User: A methionine in one of the target's loops has several nanobody side chains gathered around it. The target is a bacterial DUF1905 domain-containing protein, and both chains are numbered sequentially, without antibody numbering.

Target: MNNKTYEFIAEIKKVPDIDGAYIEFPYDIKQEFGKGRVKVSATFNGESYNGSLVNMGLKNEDGSICYIIGIRKDIRQKINKQVGEKIKVTIKERE

Starting nanobody: QVQLQESGGGLVQAGGSLRLSCAAAGRTIRSFNVGWFRQAPGKEREFVGTMLALTGSTYYADSVKGRFIISRDNAKNTVYLQMNSLKPEDTAVYYCAAGFFEEDDDDDEDYWGQGTQVTVSS

A model of the two together, with the target as the first chain:
């Protein structure tokens, strides 16, 4: 298990056609964790959230997989942020 | 949590078509990948195809490419498997699974439906 904590700024992106949102992870999780799906403990502007880094079909400009994590509506409401706004994200692998 | 229910199975003649449905509850279908798998009697479960949630990109096993098409209807929270040009070897129980597949990777923990029987008569 990787003990690194990743910290970055990210924009809240909209899932098309529904009231859902996600955050792009700016690193290659296969390189960072040796896996194609990683369970994580995240914070969004300090608010705790357990989720996963996953491939949902998004590609970076270079054609590599852009991994994402979802951010539920209730979490967006707690931190008073909406789609299009930037937030501080921390991510650490969990079991 | 997500609950999945397959439907649309049945008996069909070789060369015919059938559309399976995978209805999701508890979470919206746009938030997870959907995979289709099948298991014939006495055989191991095999991958059929998958649709990636955000882009709608699809991937298929070689045995079904060009004959099977995965689509989704977000308003009904449902993913479909359109099966065309069916062959007796397509006879199996078909399962949908919600999860985080990469192509041909079915080792991850996923949520599974109960399955629907497809029987293709010669």

How do they meet?

Expert: That methionine is the target's Met56, touched by the binder's Leu52, Ala53 and Leu54 in CDR2 and Phe100 in CDR3. Around it are salt bridges, including binder Arg30 to target Asp17 and binder Asp110 to target Arg37. All structures and effects here come from prediction rather than measurement, and real binding may differ.

User: Each round mutates the parent sequence, the best binder so far. What does p.Ala53Leu + p.Asp108Tyr + p.Asp110Tyr do?

Expert: It is predicted to bind far worse, so the starting design remains the parent sequence. Ala53 rests on the target's Met56, Asp108 grazes its Arg37, and Asp110 pairs with that arginine. The variant has no reliable pose. Added bulk or lost negative charge could be responsible, but this round cannot separate them.

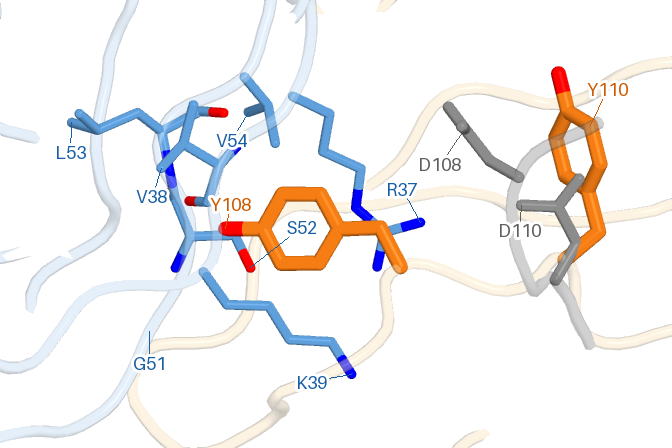
p.Asp108Tyr and p.Asp110Tyr overlaid on the earlier pose near target Arg37 and Lys39, with old side chains gray, new ones orange and target residues blue. The close-ups each come from a single predicted structure, whose polar contacts are dashed; a bond that most other predictions lack is treated as absent in the text.

User: What about p.Arg30Leu, in CDR1?

Expert: Expect reduced affinity. Arg30 lies against the target's Val15, Pro16 and Ile18, hydrogen-bonds to the Pro16 backbone and forms the salt bridge with Asp17. Leucine can make neither polar interaction, which may be why the variant cannot be placed with confidence. Arg30 stays.

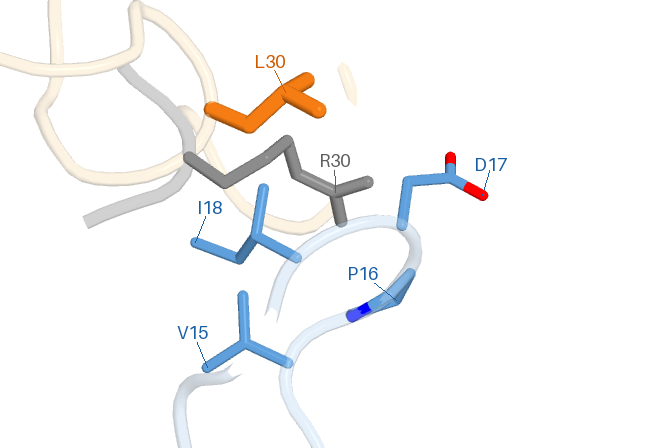
p.Arg30Leu beside target Val15, Pro16, Asp17 and Ile18.

User: And p.Asp108Ser, in CDR3?

Expert: Predicted binding is much worse, and the mutation is dropped. Asp108 only brushes the target's Arg37, yet with serine no dependable pose emerges. So faint a contact does not explain the loss.

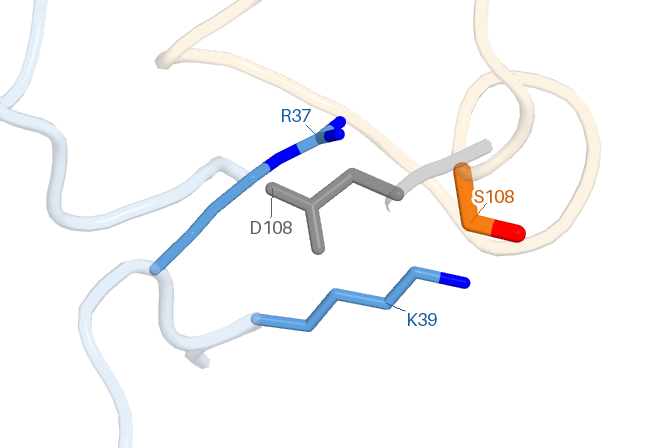
p.Asp108Ser overlaid on the earlier pose, near target Arg37 and Lys39.

User: How does p.Ala53Leu fare alone?

Expert: It is expected to reduce affinity sharply, even without the tyrosines. Alanine's methyl group sits against the target's Met56, while the leucine variant has no trustworthy pose. There may be too little room for a larger side chain, so Ala53 is retained.

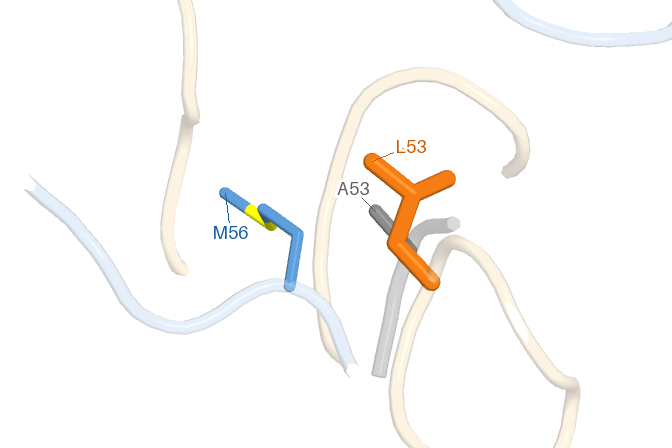
p.Ala53Leu next to target Met56.

User: What happens next door with p.Leu54Asp?

Expert: The variant is predicted to bind far worse and is set aside. Leu54 nestles against the target's Val15, Tyr22 and Met56, and its backbone hydrogen-bonds to that of Met56. With aspartate, the pose becomes uncertain. Burying a carboxylate on such a nonpolar surface would mean stripping away its water for little return.

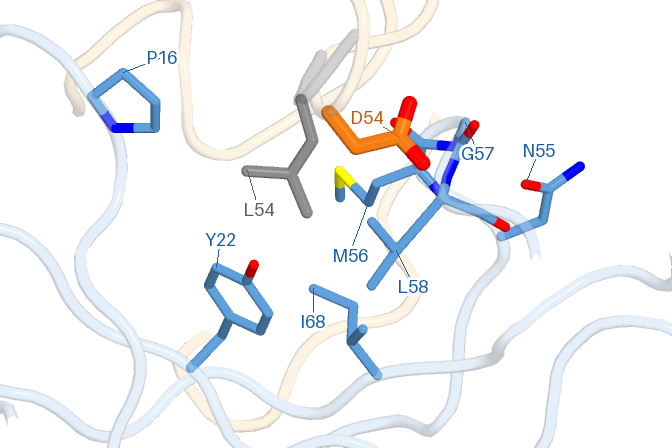
p.Leu54Asp overlaid on the earlier pose, among target Tyr22, Met56, Leu58 and Ile68.

User: And p.Leu52Tyr, in the same loop?

Expert: This is predicted to bind better and becomes the parent sequence. Leucine covers the target's Met56 and Gly57, and tyrosine extends that contact to Asn55. A broad, flat ring plausibly suits this stretch, where glycine leaves the backbone exposed.

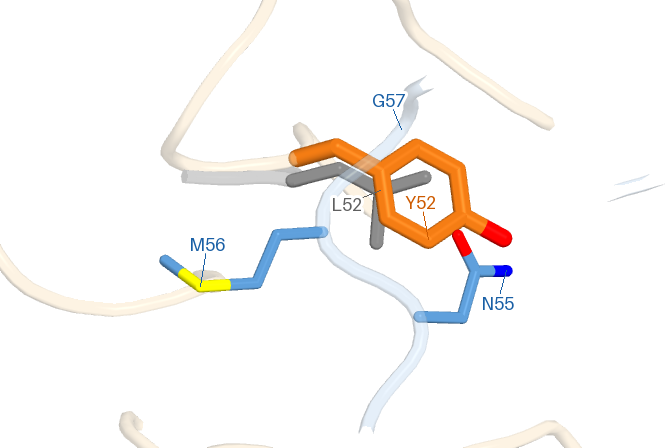
p.Leu52Tyr alongside target Asn55, Met56 and Gly57.

User: What comes of p.Ser31Glu + p.Tyr52Arg?

Expert: Together they are expected to reduce affinity, so neither is kept. Ser31 skims the target's Ile18 and Met56, and glutamate skims only Met56. Arg52 still lies on Met56 and Gly57 but trades packing against Asn55 for a hydrogen bond to its backbone. The binder's Thr55 also gains a backbone bond to Met56. The new bonds may not repay the loss of the ring, though Glu31 could equally be at fault.

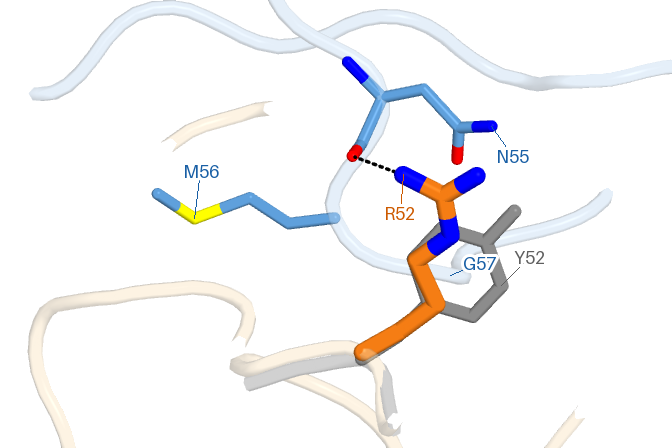
p.Tyr52Arg with target Asn55, Met56 and Gly57.

User: What does p.Asn33Ser do in CDR1?

Expert: A large drop in affinity is expected, and the parent sequence stands. Asn33 hydrogen-bonds to the backbone of the target's Asn55. Serine is polar too, but may be too short to reach, and the variant finds no convincing pose.

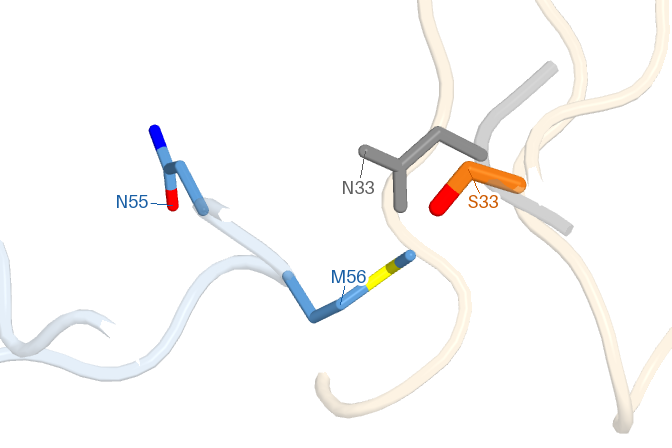
p.Asn33Ser near target Asn55 and Met56.

User: How about p.Phe100Trp?

Expert: It is predicted to bind about as well as the parent sequence and is not adopted. In the current parent, Phe100 only grazes the target's Arg37 and Met56. Tryptophan settles against both, as well as Val54, and its backbone hydrogen-bonds to Arg37. The larger ring appears to fit, but extra contact brings no evident advantage.

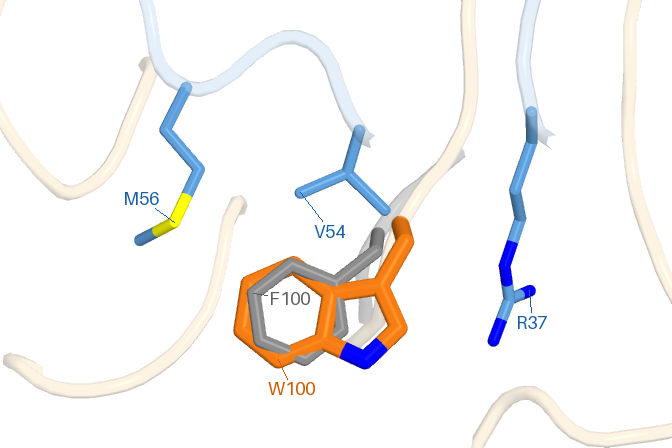
p.Phe100Trp among target Arg37, Val54 and Met56.

User: And p.Asn33His?

Expert: Histidine is predicted to bind much worse, so Asn33 remains. No reliable pose shows what replaces the bond to the target's Asn55 backbone. Since both a smaller and a larger polar residue do poorly, the position probably depends on the particular reach and geometry of asparagine's amide.

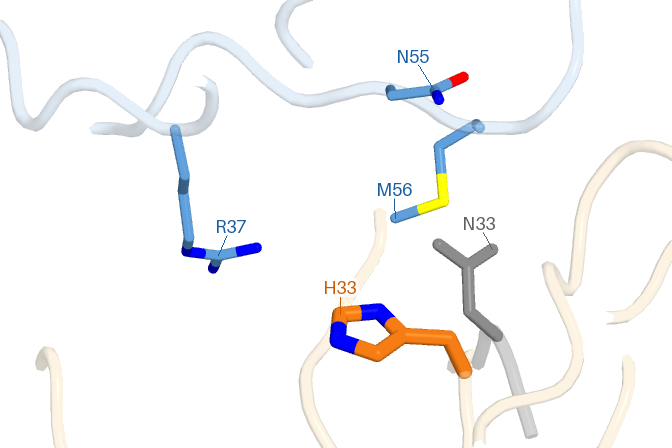
p.Asn33His near target Arg37, Asn55 and Met56.

User: What is the effect of p.Thr55Ser + p.Gly99Asp + p.Phe101Ile?

Expert: The combination is expected to enhance affinity, and all three enter the parent sequence. Ser55 keeps threonine's packing and hydrogen bond with the target's Gly57, and adds a backbone bond to Met56. Where Gly99 had no lasting contact, aspartate lies against the target's Arg37 and forms a salt bridge. Phe101 merely brushed that arginine, whereas Ile101 packs against the target's Val15 and Met56 and bonds backbone to backbone with Gly70.

Elsewhere, binder Thr28 meets target Ile18, Arg30 packs against Asp17, and Tyr52 hydrogen-bonds to Asn55. The binder's Arg30 loses its bond to Pro16, and its Asp110 lets go of Arg37. Both the new charge pair and the hydrophobic fit could help, but no single mutation can be credited.

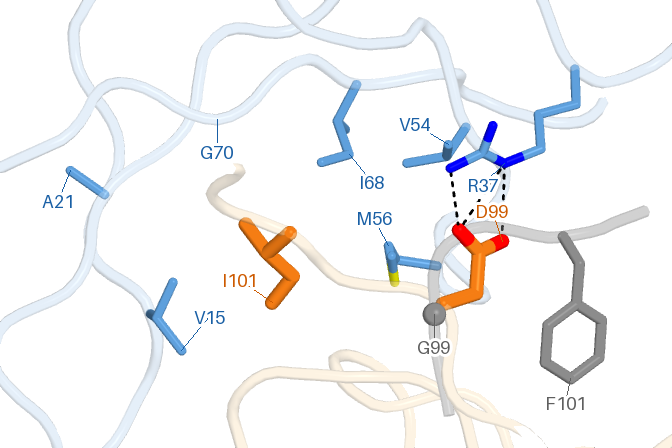
p.Phe101Ile and p.Gly99Asp, with the old binder overlaid on the new pose, near target Val15, Arg37, Met56 and Gly70.

User: What about p.Leu54Asp + p.Asp99Asn on that background?

Expert: Far worse binding is predicted, with no credible pose, and both are discarded. Leu54 now touches the target's Leu58 as well as Val15, Tyr22 and Met56, and neutral asparagine cannot reproduce Asp99's salt bridge to target Arg37. Because p.Leu54Asp was already damaging alone, this says little about position 99.

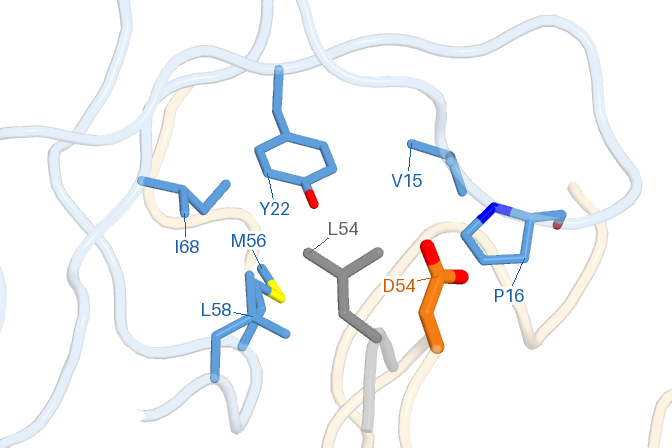
p.Leu54Asp overlaid on the earlier pose, with target Val15, Tyr22, Met56 and Leu58.

User: And p.Val34Ser + p.Asp110Tyr?

Expert: This pair is predicted to bind better and is carried forward. Neither position holds a steady contact with the target, before or after. The binder's Asp107 gains a salt bridge to target Arg94, while Asp99 stops packing against Arg37. The effect may be indirect, through loop shape, but the contacts do not settle the cause.

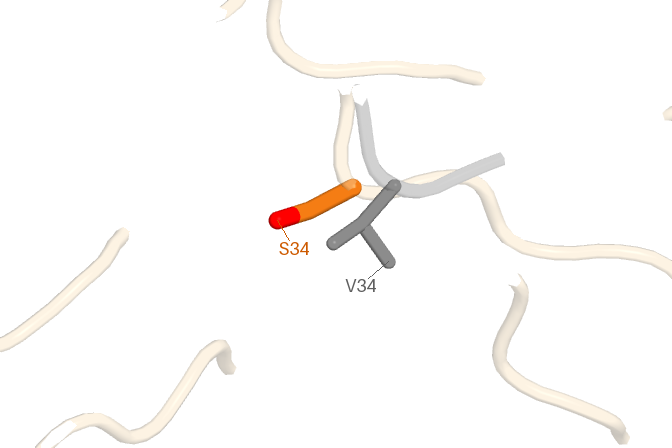
p.Val34Ser, with no target residue close enough to be drawn.

User: How does p.Tyr52Met + p.Phe100Tyr + p.Ile101Val turn out?

Expert: Expected affinity falls steeply, leaving the parent sequence unchanged. Met52 covers the same target residues as tyrosine, and position 100 swaps a faint touch on the target's Met56 for one on Arg37. Val101 leaves the target's Val15, Met56 and Gly70 for Arg37 and Ser52.

The whole pose shifts. Binder Glu103 gains a salt bridge to target Arg72, but Arg30 stops packing on Asp17, Asn33 comes off Met56, and Glu102 loses its bond to the Ala21 backbone. Losing isoleucine's fit is a plausible cause, though the mutations are not separated.

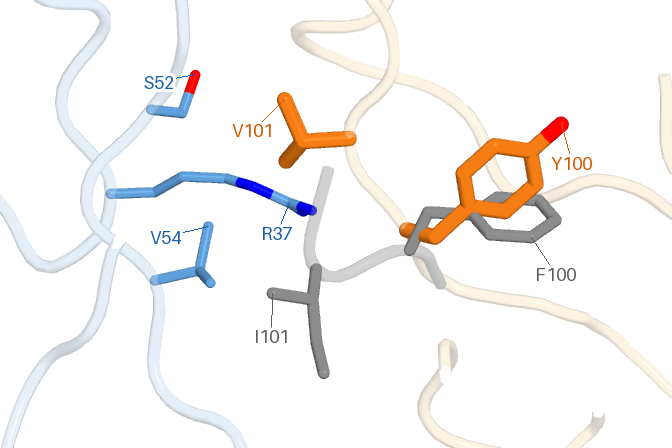
p.Ile101Val and p.Phe100Tyr, with the old binder overlaid on the new pose, near target Arg37, Ser52 and Val54.

User: What does p.Ile101Asn do by itself?

Expert: It is predicted to bind far worse and is not kept. Asparagine gives up isoleucine's contacts with the target's Val15, Met56 and Gly70, and only grazes its Ser52. As the pose moves, binder Arg30 trades packing on target Asp17 for contact with Pro16, Leu54 reaches Ile68, and Glu102 loses Ala21 and Ile71. A polar amide seems unable to anchor CDR3 on this hydrophobic patch.

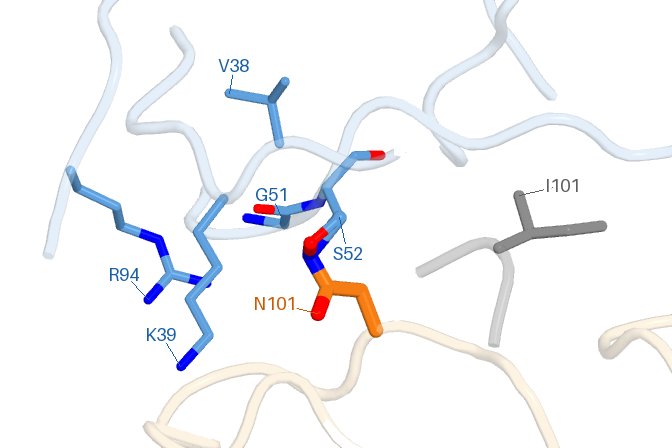
p.Ile101Asn, with the old binder overlaid on the new pose, near target Lys39, Gly51 and Ser52.

User: And p.Ile101Phe?

Expert: Restoring phenylalanine is expected to reduce affinity greatly, so Ile101 stays. The ring touches the target's Val15, Met56, Ile68 and Gly70, but the backbone bond to Gly70 disappears. Binder Ser55 also loses its backbone bond to target Met56, and Glu102 loses both its packing on Ile71 and its salt bridge to Arg76. Hydrophobicity alone seems insufficient, and the ring may prop the neighboring backbone away from the target.

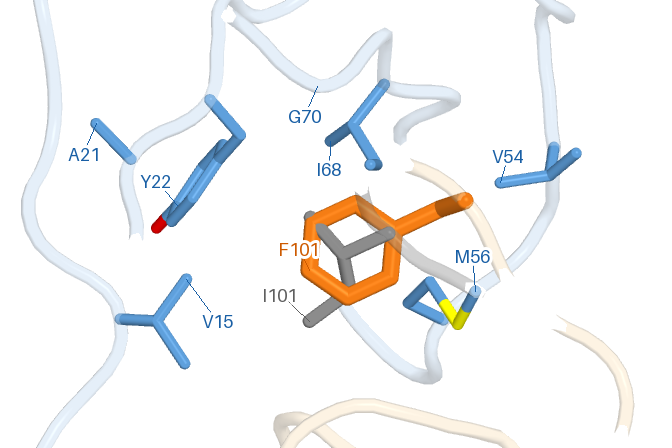
p.Ile101Phe among target Val15, Met56, Ile68 and Gly70.

User: What follows from p.Leu54Val + p.Asp105Ala?

Expert: The predictions have it binding much worse, and neither mutation is retained. Val54 preserves the backbone bond to the target's Met56 and contact with Met56 and Leu58, but no longer reaches Val15 or Tyr22. Ala105 loses aspartate's light touch on target Arg72, and the bridge from binder Asp107 to target Arg94 goes too. An underfilled hydrophobic patch and lost charge could both contribute.

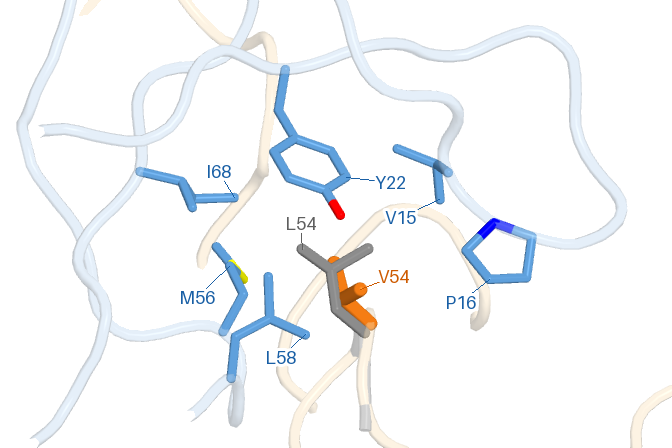
p.Leu54Val with target Val15, Tyr22, Met56 and Leu58.

User: What about p.Phe100Leu + p.Glu103Asp?

Expert: These are expected to reduce affinity substantially and are left out. Leu100 grazes the target's Met56 just as phenylalanine does. Glu103 forms a salt bridge with the target's Arg37, lies on Gly51 and Ser52, and hydrogen-bonds with Tyr49, Ser52 and Arg72. Aspartate retains only bonds to Tyr49 and the Ser52 side chain. Binder Arg30 also stops packing on target Asp17 and Ile18, and Leu54 leaves Val15. The shorter acid probably lacks the reach, although Leu100 may share the blame.

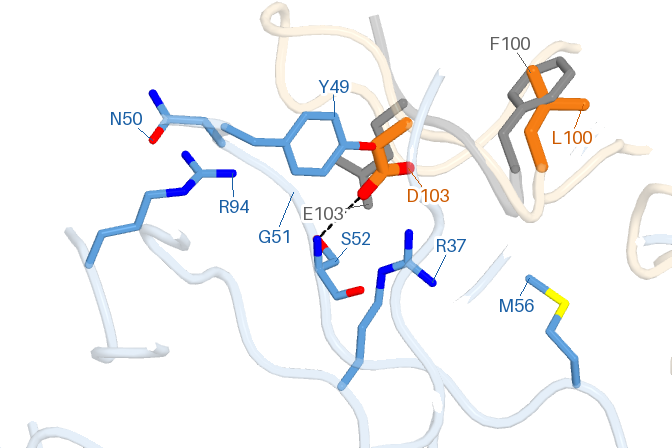
p.Glu103Asp and p.Phe100Leu near target Arg37, Tyr49, Ser52 and Met56.

User: And p.Thr28Ser, in CDR1?

Expert: It is predicted to bind better and becomes the parent sequence. Threonine and serine both rest against the target's Ile18, so the contacts do not reveal why removing a methyl group helps.

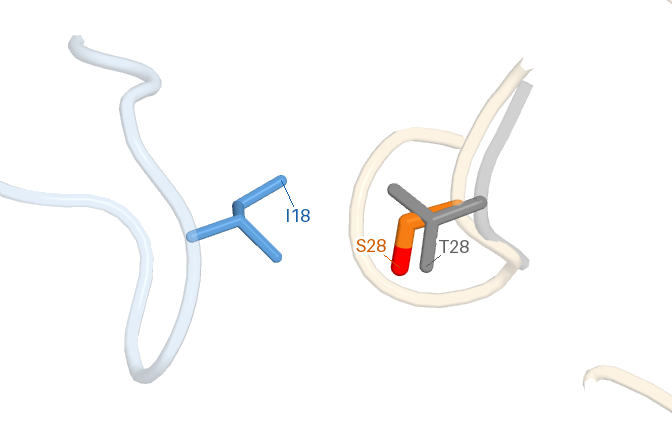
p.Thr28Ser beside target Ile18.

User: Which design comes out best overall?

Expert: The one carrying p.Thr28Ser + p.Val34Ser + p.Leu52Tyr + p.Thr55Ser + p.Gly99Asp + p.Phe101Ile + p.Asp110Tyr. It is predicted to bind far better than the start, with a confidently modelled interface.

Final nanobody: QVQLQESGGGLVQAGGSLRLSCAAAGRSIRSFNSGWFRQAPGKEREFVGTMYALSGSTYYADSVKGRFIISRDNAKNTVYLQMNSLKPEDTAVYYCAADFIEEDDDDDEYYWGQGTQVTVSS

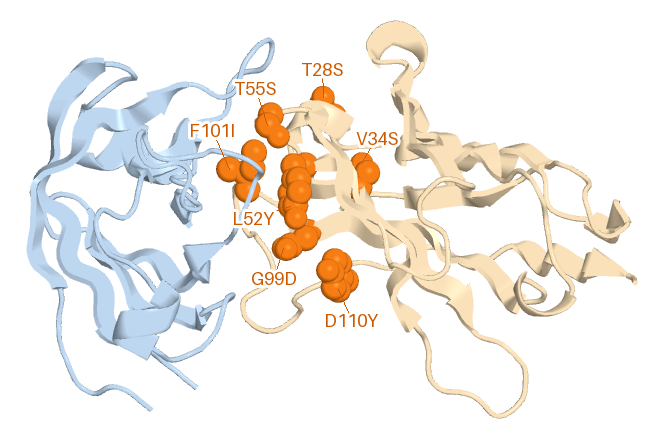
The whole final complex, with the target pale blue, the binder pale orange and side chains that differ from the start as orange spheres.

User: So what does this target want from a binder?

Expert: The predictions favor a closely fitted hydrophobic center around the target's Met56 and Val15, supplied by the binder's Leu54 and Ile101. Tyrosine at binder position 52 covers the target's Asn55 to Gly57, with a small alanine at 53. Hydrogen bonds to the target backbone appear to hold this arrangement, coming from the binder's Asn33, Leu54, Ser55 and Ile101.

Around the center, they favor complementary charge. Binder Arg30 pairs with target Asp17, the binder's Asp99, Glu103 and Glu109 meet target Arg37, and Glu102 meets target Arg76. Glu102 and Glu109 are never mutated, so their value is inferred from contacts alone.

In the binder, the predictions argue against charge at 54, added bulk at 53, a polar or aromatic residue at 101, and replacing Arg30, Asn33 or Asp108. Shortening Leu54, Ile101 or Glu103 also looks risky, though each is tried only alongside other mutations. Above all, they favor side chains sized to preserve the surrounding bonds over ones that merely touch more of the target.